# Changes to a nanobody against a Hyphomicrobiales PAS domain-containing protein

Target sequence: MTFDELISLSTAPDKVGAFVSAYRASQTDCSIGRRDLLPMRSLAPMLANITMTEHVDNDTIIFRIAGENITDRLGFNPAGCNTLDLIAQEKRDEAVALHNVIINHPCGSYVVYESVFQSGRRAKSESITFPLRKDALTGTFFFLSYHLHHEATGFTEVGEPTALGLSEILTELIDIGFGHPELPDAVNKPIHEPAV

Starting nanobody sequence: QVQLQESGGGLVQAGGSLRLSCVASGRISSDNSMVWFRQAPGKERKFVAAITPRNIYYAESVKGRFTISRDNAKNTVHLQMNSLKPEDTAVYYCHSYSRETKEEYWGKGTQVTVSS

This is the structural model for those sequences.
């Protein structure tokens, strides 16, 4: 999908539009975005819903920054944690495959998923992820993500367990200036549980 | 004004077991998460296990060997560590997060040493 299609498909096009504009401002000379060129003033209103993870290797993707709403939703500050330790074991290979596509093609991703609780409540989440370089000189890569969490009911009970698991809704790749490949078969399912 | 105190560390032979405890003093609710981290000398602090109101999480390196549990009546979290290996040698830190106050709390750590 294009950036414009992403913005139109999202449940919060103004917020997603701002996030996309911030990422695109960090892209120079037909490259992926650069962390050192991110317009932090423009990102400041969104920081509560942003994560930045470092790609160390295929099995190691470390949270470096997690916004306050991510910390609240997860229930602890995930900084220093491997993202792959915070998802269901059966989803680990899919997450690795998607992160590899994002960084190696390169491209972005858009993931929509739904948690179903034992009460029958449903909570929808959207995650938009783009690849970053640290700067122009190093080979260090990050993933910049913007997360939207939507409650389907009027309130959230503290401690309510996820009983029925994660329902797969959508995974799409985003053209950031290099096109995008077809999704591998391994990534046709939801990648994150619980949502960050 | 939450203070966390770890206990149960010590020296153990490889293949042995230890049970760590973290007691929270002050006001802590059942909606707080309790987390174990560990730090080996000269290395970054690494995630071990978490118990949140919604879920339990484990680092891949400890799955099947370690079990996190909590006793809300005693404001205590436990880490049962079985089949210990020399690479489990570290200072183990207890961590708690309050959604109500947005505050993070850390214990001072307890040493675990696993001899070969």
């Amino acid at each position: 999908m294009t950036f414009d299609e992403l913005i139109s498909l999202s449940t919060a096009p103004d917020k997603v539009g701002a996030f996309v504009s911030a990422y695109r401002a960090s892209q120079t000379d037909c490259s992926i975005g650069r962390r050192d060129l991110l317009p932090m003033r423009s990102l400041a209103p969104m920081l509560a819903n942003i994560t930045m993870t470092e790609h160390v290797d295929n099995d190691t993707i470390i949270f470096r920054i997690a916004g306050e709403n991510i910390t609240d939703r997860l229930g602890f500050n995930p900084a220093g944690c491997n993202t792959l330790d915070l998802i269901a074991q059966e989803k680990r290979d899919e997450a690795v495959a998607l992160h590899n596509v994002i960084i190696n093609h390169p491209c972005g991703s858009y993931v929509v998923y739904e948690s179903v609780f034992q009460s029958g409540r449903r909570a929808k989440s959207e995650s938009i992820t783009f690849p970053l370089r640290k700067d122009a000189l190093t080979g260090t890569f990050f993933f910049l993500s913007y997360h939207l969490h939507h409650e389907a009911t009027g309130f959230t009970e503290v401690g309510e367990p996820t009983a029925l698991g994660l329902s797969e809704i959508l995974t799409e790749l985003i053209d950031i200036g290099f096109g995008h490949p077809e999704l591998p078969d391994a990534v046709n399912k939801p990648i994150h549980e619980p949502a960050v | 004004q939450v203070q966390l105190q770890e206990s149960g560390g010590g020296l153990v032979q490889a293949g042995g077991s230890l049970r760590l405890s973290c007691v929270a003093s002050g006001r802590i609710s059942s909606d707080n998460s309790m987390v174990w981290f560990r730090q080996a000398p000269g290395k970054e602090r690494k995630f071990v296990a978490a118990i949140t109101p919604r879920n339990i999480y484990y680092a891949e390196s400890v799955k099947g060997r370690f079990t996190i549990s909590r006793d809300n009546a005693k404001n205590t979290v436990h880490l049962q560590m079985n089949s210990l290996k020399p690479e489990d040698t570290a200072v183990y830190y207890c961590h708690s997060y309050s959604r109500e106050t947005k505050e993070e709390y850390w214990g001072k750590g307890t040493q675990v040493t696993v001899s070969s």

The site on this PAS domain-containing protein centred on a helix bearing Thr71, Asp72, Arg73 and Leu74 and the loop after it, with Gly75, Phe76 and Asn77. Target Asp85, Leu86, Gln89 and Arg92 lay alongside. The starting nanobody met this surface with all three CDR loops and part of its framework.

Residues are numbered sequentially along each chain, not by an antibody scheme. All structures, and all verdicts on whether binding rose, fell or held, came from computation rather than measurement. Each mutant was made from the best design so far and compared with it.

## Mutant 1: P53L/Y58G

Both changes fell in the binder's CDR2, where Pro53 rested on target Gly159 and Tyr58 only grazed target Asp85. The predicted effect was negative, and the starting design was kept. The mutant had no reliable docked structure. Losing a proline and gaining a glycine could each loosen the loop, but their effects could not be separated.

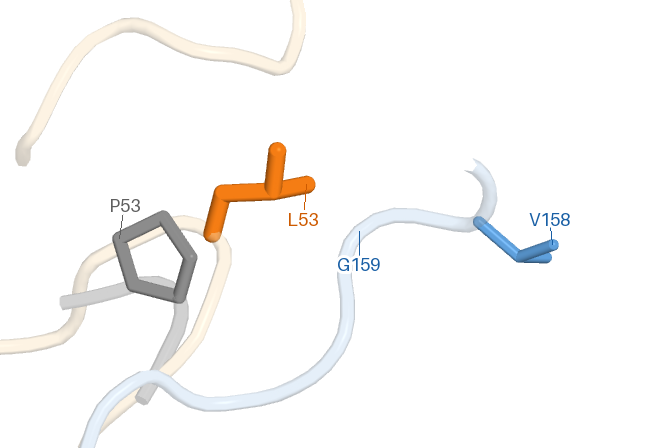
P53L near target Val158 and Gly159, with the old side chain gray, the new one orange and the target's residues blue. Dashes in these pictures mark polar contacts in a single prediction; the text follows the consensus of the predictions, so the two can differ.

## Mutant 2: A59V/R99Y

Binder Ala59, in CDR2, made marginal contact with target Asp85. Arg99, in CDR3, lay against target Asp72 and hydrogen-bonded to the backbone of Asp72 and Arg73. Together the changes were expected to hurt badly, and both were dropped. No binding position could be assigned with confidence. Tyrosine lacks arginine's charge and flexibility, which may have mattered beside an aspartate, though the bulkier valine could also have contributed.

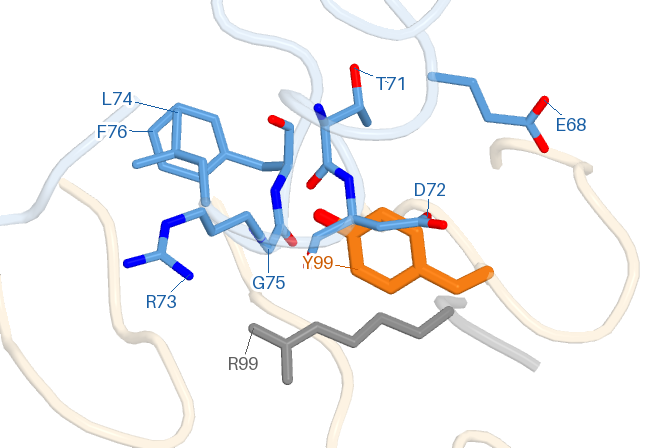
R99Y laid onto the earlier design's pose, with target Glu68 and Thr71 through Phe76.

## Mutant 3: R54L

Binder Arg54, in CDR2, only brushed target Glu160, Pro161 and Thr162. Its replacement was expected to help, and this mutant became the best design so far. Leu54 settled against target Gln118, Thr162 and Ala163, while binder Glu60 added packing to its salt bridge with target Arg92. A compact nonpolar side chain probably suited this surface better than a long charged one that had found no firm partner.

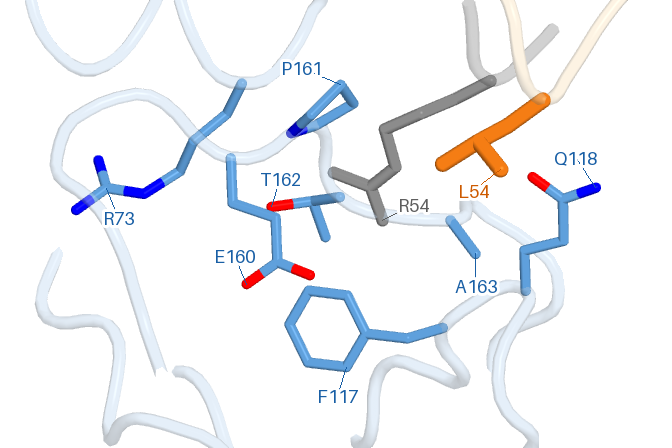
R54L among target Arg73, Phe117, Gln118 and Glu160 through Ala163.

## Mutant 4: L54F/Y57R

The binder's new Leu54 touched target Gln118, Thr162 and Ala163, and Tyr57, also in CDR2, now lay on target Leu74 and Leu86. The predicted effect was strongly negative, so the R54L design stood. The complex could not be modelled with confidence. Arginine would bring a charge up against leucines, and phenylalanine might crowd the space at 54; either could have been responsible.

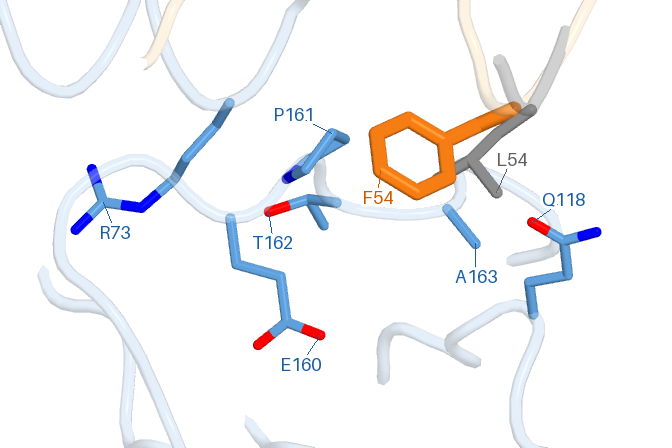
L54F laid onto the earlier design's pose, near target Arg73, Gln118 and Glu160 through Ala163.

## Mutant 5: Y97N

Binder Tyr97, in CDR3, stretched across target Thr71, Gly75 and Phe76 and hydrogen-bonded to Asp72. Asparagine here was expected to hurt and was not kept. It retained only the contact with target Phe76. Binder Glu60 also lost its packing on target Arg92, as did binder Arg99 on target Asp72. Asparagine can form hydrogen bonds, but it was apparently too short to reach the helix.

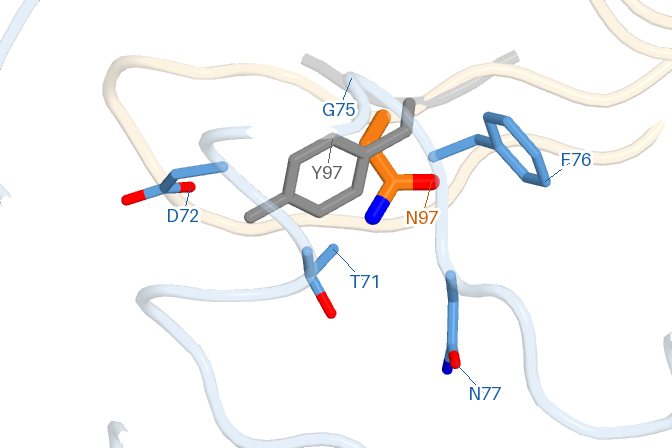
Y97N beside target Thr71, Asp72, Gly75, Phe76 and Asn77.

## Mutant 6: Y97S

Serine was next to replace binder Tyr97, with its hydrogen bond to target Asp72 and its packing on Thr71, Gly75 and Phe76. The predicted effect was negative, and tyrosine stayed. Ser97 scarcely reached target Gly75 and Phe76, and binder Arg99 again came off target Asp72. A hydroxyl was seemingly of little use without a side chain long enough to deliver it.

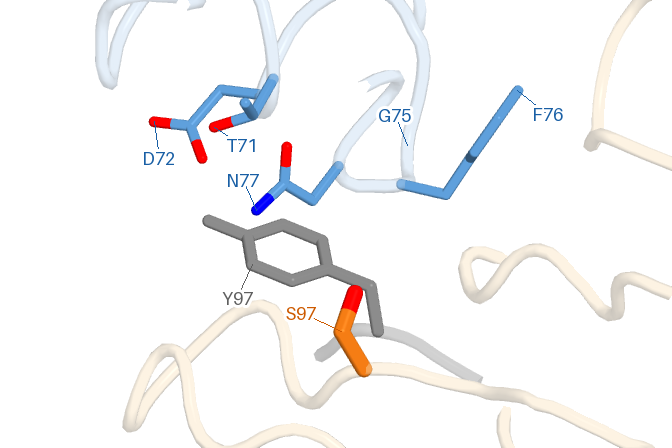
Y97S with target Thr71, Asp72, Gly75, Phe76 and Asn77.

## Mutant 7: A50I/A59N

In the binder's CDR2, Ala50 sat against target Phe76 and Ala59 lightly touched target Asp85. Enlarging both was expected to hurt severely, and the alanines were retained. The prediction gave no trustworthy arrangement of the two proteins. Isoleucine may have taken room that the target's ring needed, but it was never tested without the asparagine.

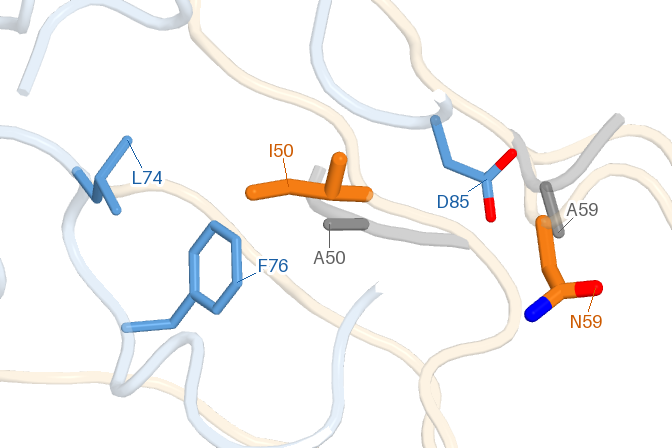
A50I and A59N near target Leu74, Phe76 and Asp85.

## Mutant 8: Y57V/R99G

Binder Tyr57 covered target Leu74 and Leu86, while binder Arg99 at this stage leaned on target Asp72 and Pro161. The pair had a large negative predicted effect and was discarded. The mutant's placement on the target was uncertain. Both changes removed much of a large contacting side chain, so this result could not apportion the loss.

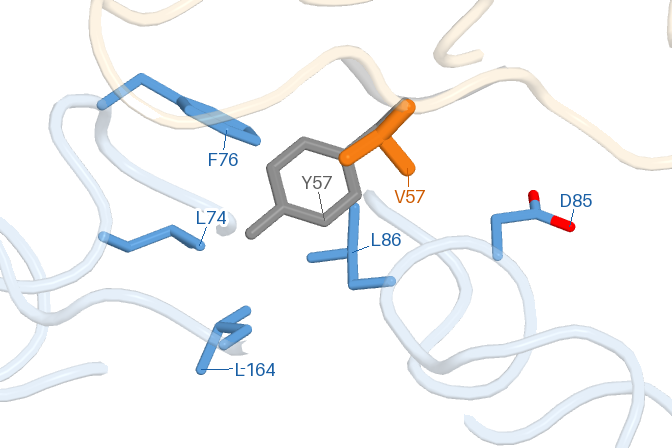
Y57V laid onto the earlier design's pose, with target Leu74, Phe76, Asp85, Leu86 and Leu164.

## Mutant 9: Y57R/Y58K

Neighbouring binder tyrosines became basic residues: Tyr57, which lay on target Leu74 and Leu86, and Tyr58, which skimmed target Asp85. This was expected to hurt a great deal, and neither change was carried forward. No dependable complex emerged. Y57R had now featured in two heavy predicted losses, consistent with charge being unwelcome on the leucines, although each time it had a companion.

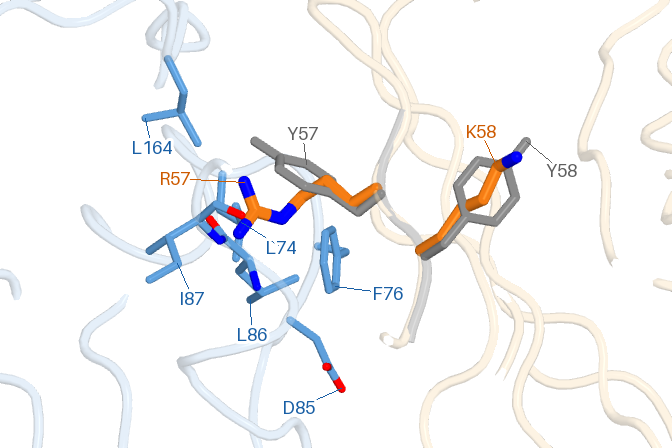
Y57R and Y58K laid onto the earlier design's pose, near target Leu74, Phe76, Asp85, Leu86, Ile87 and Leu164.

## Mutant 10: R99Y

This time tyrosine replaced binder Arg99, which touched target Asp72 and Pro161, with no other change. The predicted effect was sharply negative, so arginine remained. Its replacement alone was enough to leave the docking in doubt. A rigid, neutral ring was probably a poor substitute for a flexible cation near the target's aspartate.

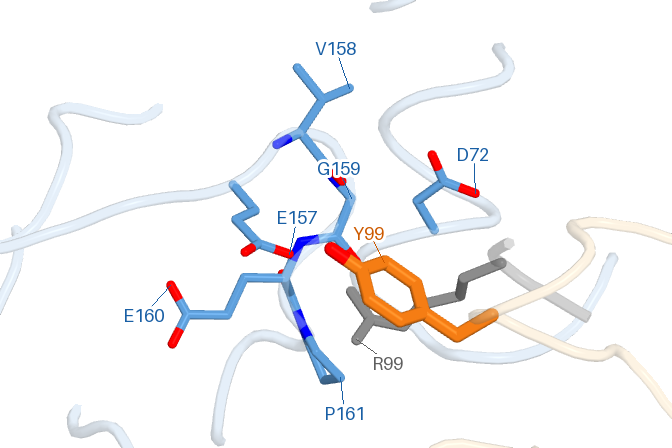
R99Y laid onto the earlier design's pose, with target Asp72 and Glu157 through Pro161.

## Mutant 11: S33Y

Binder Ser33, in CDR1, sat against target Gly75 and hydrogen-bonded to its backbone. Tyrosine in its place was expected to hurt greatly and was rejected. The mutant could not be placed reliably. Glycine lets a partner come very close to the backbone, and a large ring probably prevented that approach.

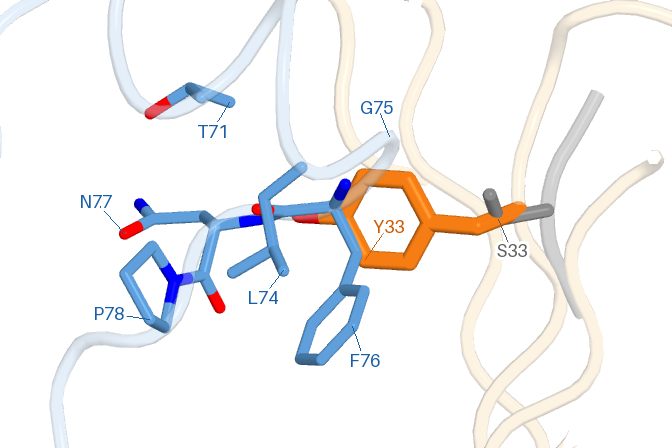
S33Y laid onto the earlier design's pose, beside target Thr71 and Leu74 through Pro78.

## Mutant 12: R99V

Valine replaced binder Arg99, the residue lying against target Asp72 and Pro161. A large negative effect was predicted, and the R54L design was still the best so far. No convincing bound structure was obtained. Tyrosine and valine differ widely in size, and both fared badly, as did the mutant containing glycine. That suggested a need for arginine's charge or flexible reach, though its modest contacts did not explain losses this large.

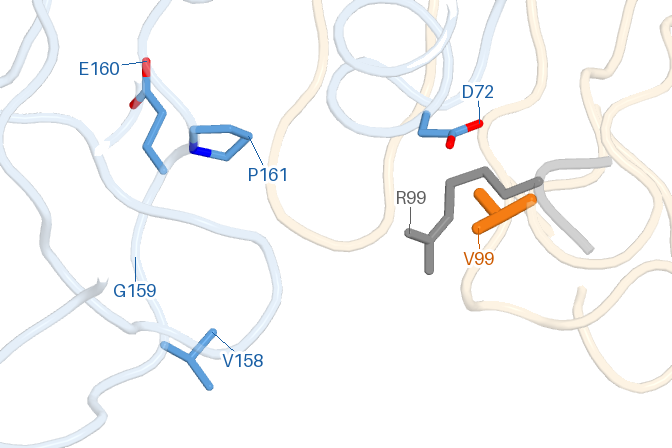
R99V near target Asp72 and Val158 through Pro161.

## Mutant 13: Y57V

Binder Tyr57, spanning target Leu74 and Leu86, was now changed to valine on its own. The change was expected to hurt heavily and was set aside. Again the binding position was unresolved. Since valine is nonpolar, hydrophobicity alone did not seem sufficient; the leucines probably called for the reach and broad face of a ring.

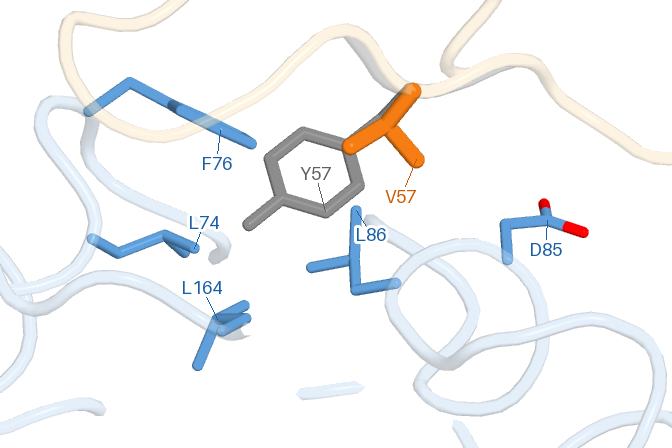
Y57V laid onto the earlier design's pose, among target Leu74, Phe76, Asp85, Leu86 and Leu164.

## Mutant 14: E104I

Binder Glu104, in CDR3, touched target Asn77 and hydrogen-bonded to it. The predicted effect of isoleucine was negative, and glutamate was kept. Ile104 still contacted the target's asparagine but could not hydrogen-bond through its side chain. Leaving that amide with a nonpolar neighbour was the likely cost.

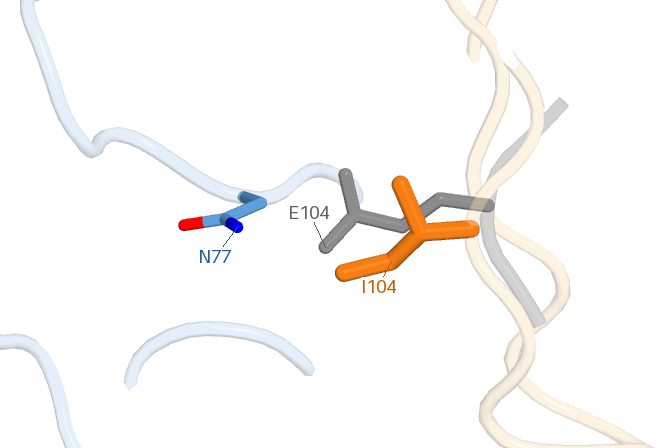
E104I next to target Asn77.

## Mutant 15: Y57F/Y97R

Binder Tyr57 lay on target Leu74 and Leu86. Binder Tyr97 covered target Thr71, Gly75 and Phe76 and hydrogen-bonded to Asp72. Changing both was expected to help greatly, and this mutant became the best design so far.

Phe57 kept the contact with target Leu86. Arg97 lay along target Thr71 and formed a salt bridge with Asp72, while binder Glu104 lost its hydrogen bond to target Asn77. Phenylalanine preserved the ring at 57, and arginine offered the length that asparagine and serine lacked at 97, along with a complementary charge. Both were plausible contributors, and this comparison could not divide the credit.

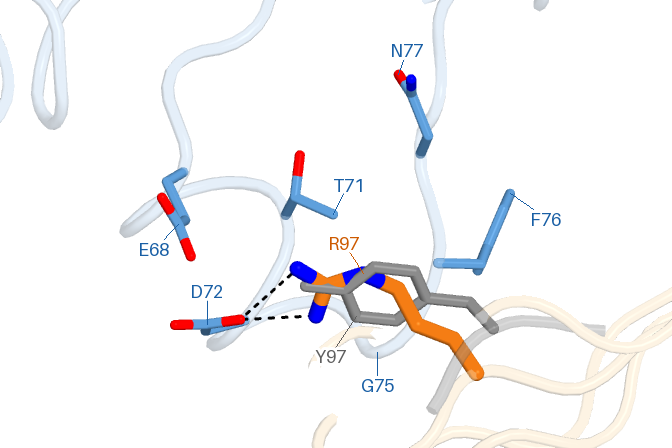
Y97R with target Glu68, Thr71, Asp72, Gly75, Phe76 and Asn77.

## Mutant 16: N55G

Binder Asn55, in CDR2, had no persistent contact with the target. Glycine there had a positive predicted effect and was carried forward in a new best design so far. Gly55 made no lasting contact either, but neighbouring Leu54 gained one with target Arg73. The benefit was probably indirect, with glycine's backbone freedom letting the loop settle differently.

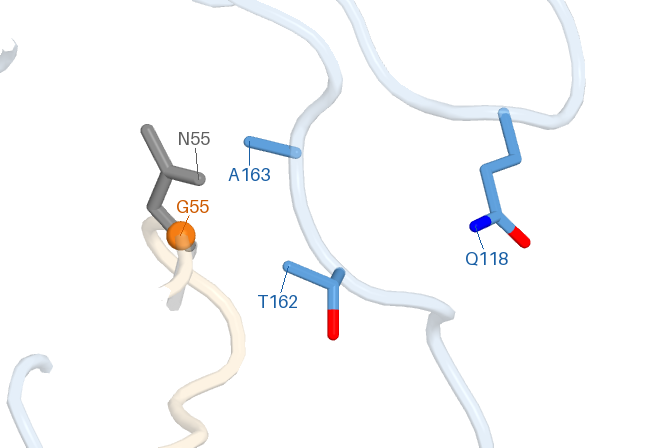
N55G with target Gln118, Thr162 and Ala163.

## Mutant 17: R97Y

Binder Arg97, which by now lay on target Thr71 and Gly75 and was salt-bridged to Asp72, was returned to tyrosine. The reversal was expected to hurt, so arginine stayed. Tyr97 recovered its contact with target Phe76 and its hydrogen bond to Asp72, and binder Arg99 touched that aspartate again. Yet this extra packing did not compensate, suggesting that the salt bridge was worth more. With Phe57 and Gly55 held constant, the comparison showed that Arg97 had a predicted benefit of its own.

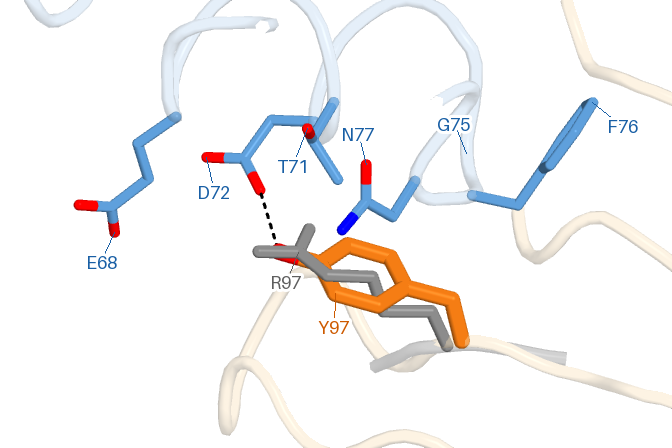
R97Y beside target Glu68, Thr71, Asp72, Gly75, Phe76 and Asn77.

## The final design

The best design overall was mutant 16, carrying R54L/N55G/Y57F/Y97R. It was predicted to bind far better than the start, and its interface was modelled with confidence.

Final sequence: QVQLQESGGGLVQAGGSLRLSCVASGRISSDNSMVWFRQAPGKERKFVAAITPLGIFYAESVKGRFTISRDNAKNTVHLQMNSLKPEDTAVYYCHSRSRETKEEYWGKGTQVTVSS

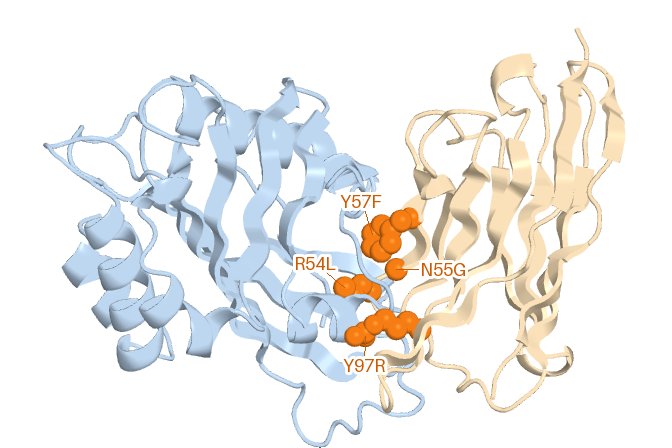
The whole final complex, with the target pale blue, the binder pale orange and the side chains that differ from the start as orange spheres.

## What this target wants from a binder

The predictions favored long, positively charged side chains at target Asp72. Binder Arg97 and Lys102 both formed salt bridges with it in the final model. At 97, arginine was preferred to tyrosine, and tyrosine to short polar residues. Arginine was also favored at 99, although it had no clear contact in the final model and its role remained unexplained.

The nonpolar part of the site was met by binder Val35, Phe37 and Phe47 on target Phe76, and by Phe47 and Phe57 on target Leu86, with Phe57 also reaching Ile87. An aromatic ring was favored at 57, though phenylalanine was never compared with tyrosine in isolation. Leucine was preferred to arginine at 54, where it ended up against target Arg73 and Leu74, and glycine to asparagine at 55.

Small, polar binder Ser33 fitted against target Gly75 and finally hydrogen-bonded to the backbone of Leu74. Binder Glu60 paired with target Arg92 and made a backbone hydrogen bond to Asp85, despite that residue's like charge, and binder Lys63 hydrogen-bonded to target Gln89. Neither 60 nor 63 was varied.

The predictions argued against a bulky ring at binder position 33, valine at 57, short side chains at 97, tyrosine or valine at 99, and isoleucine at 104. Arginine at 57, phenylalanine at 54, glycine at 99 and the changes at 50, 53, 58 and 59 appeared only in unfavorable pairs, so the case against each was weaker.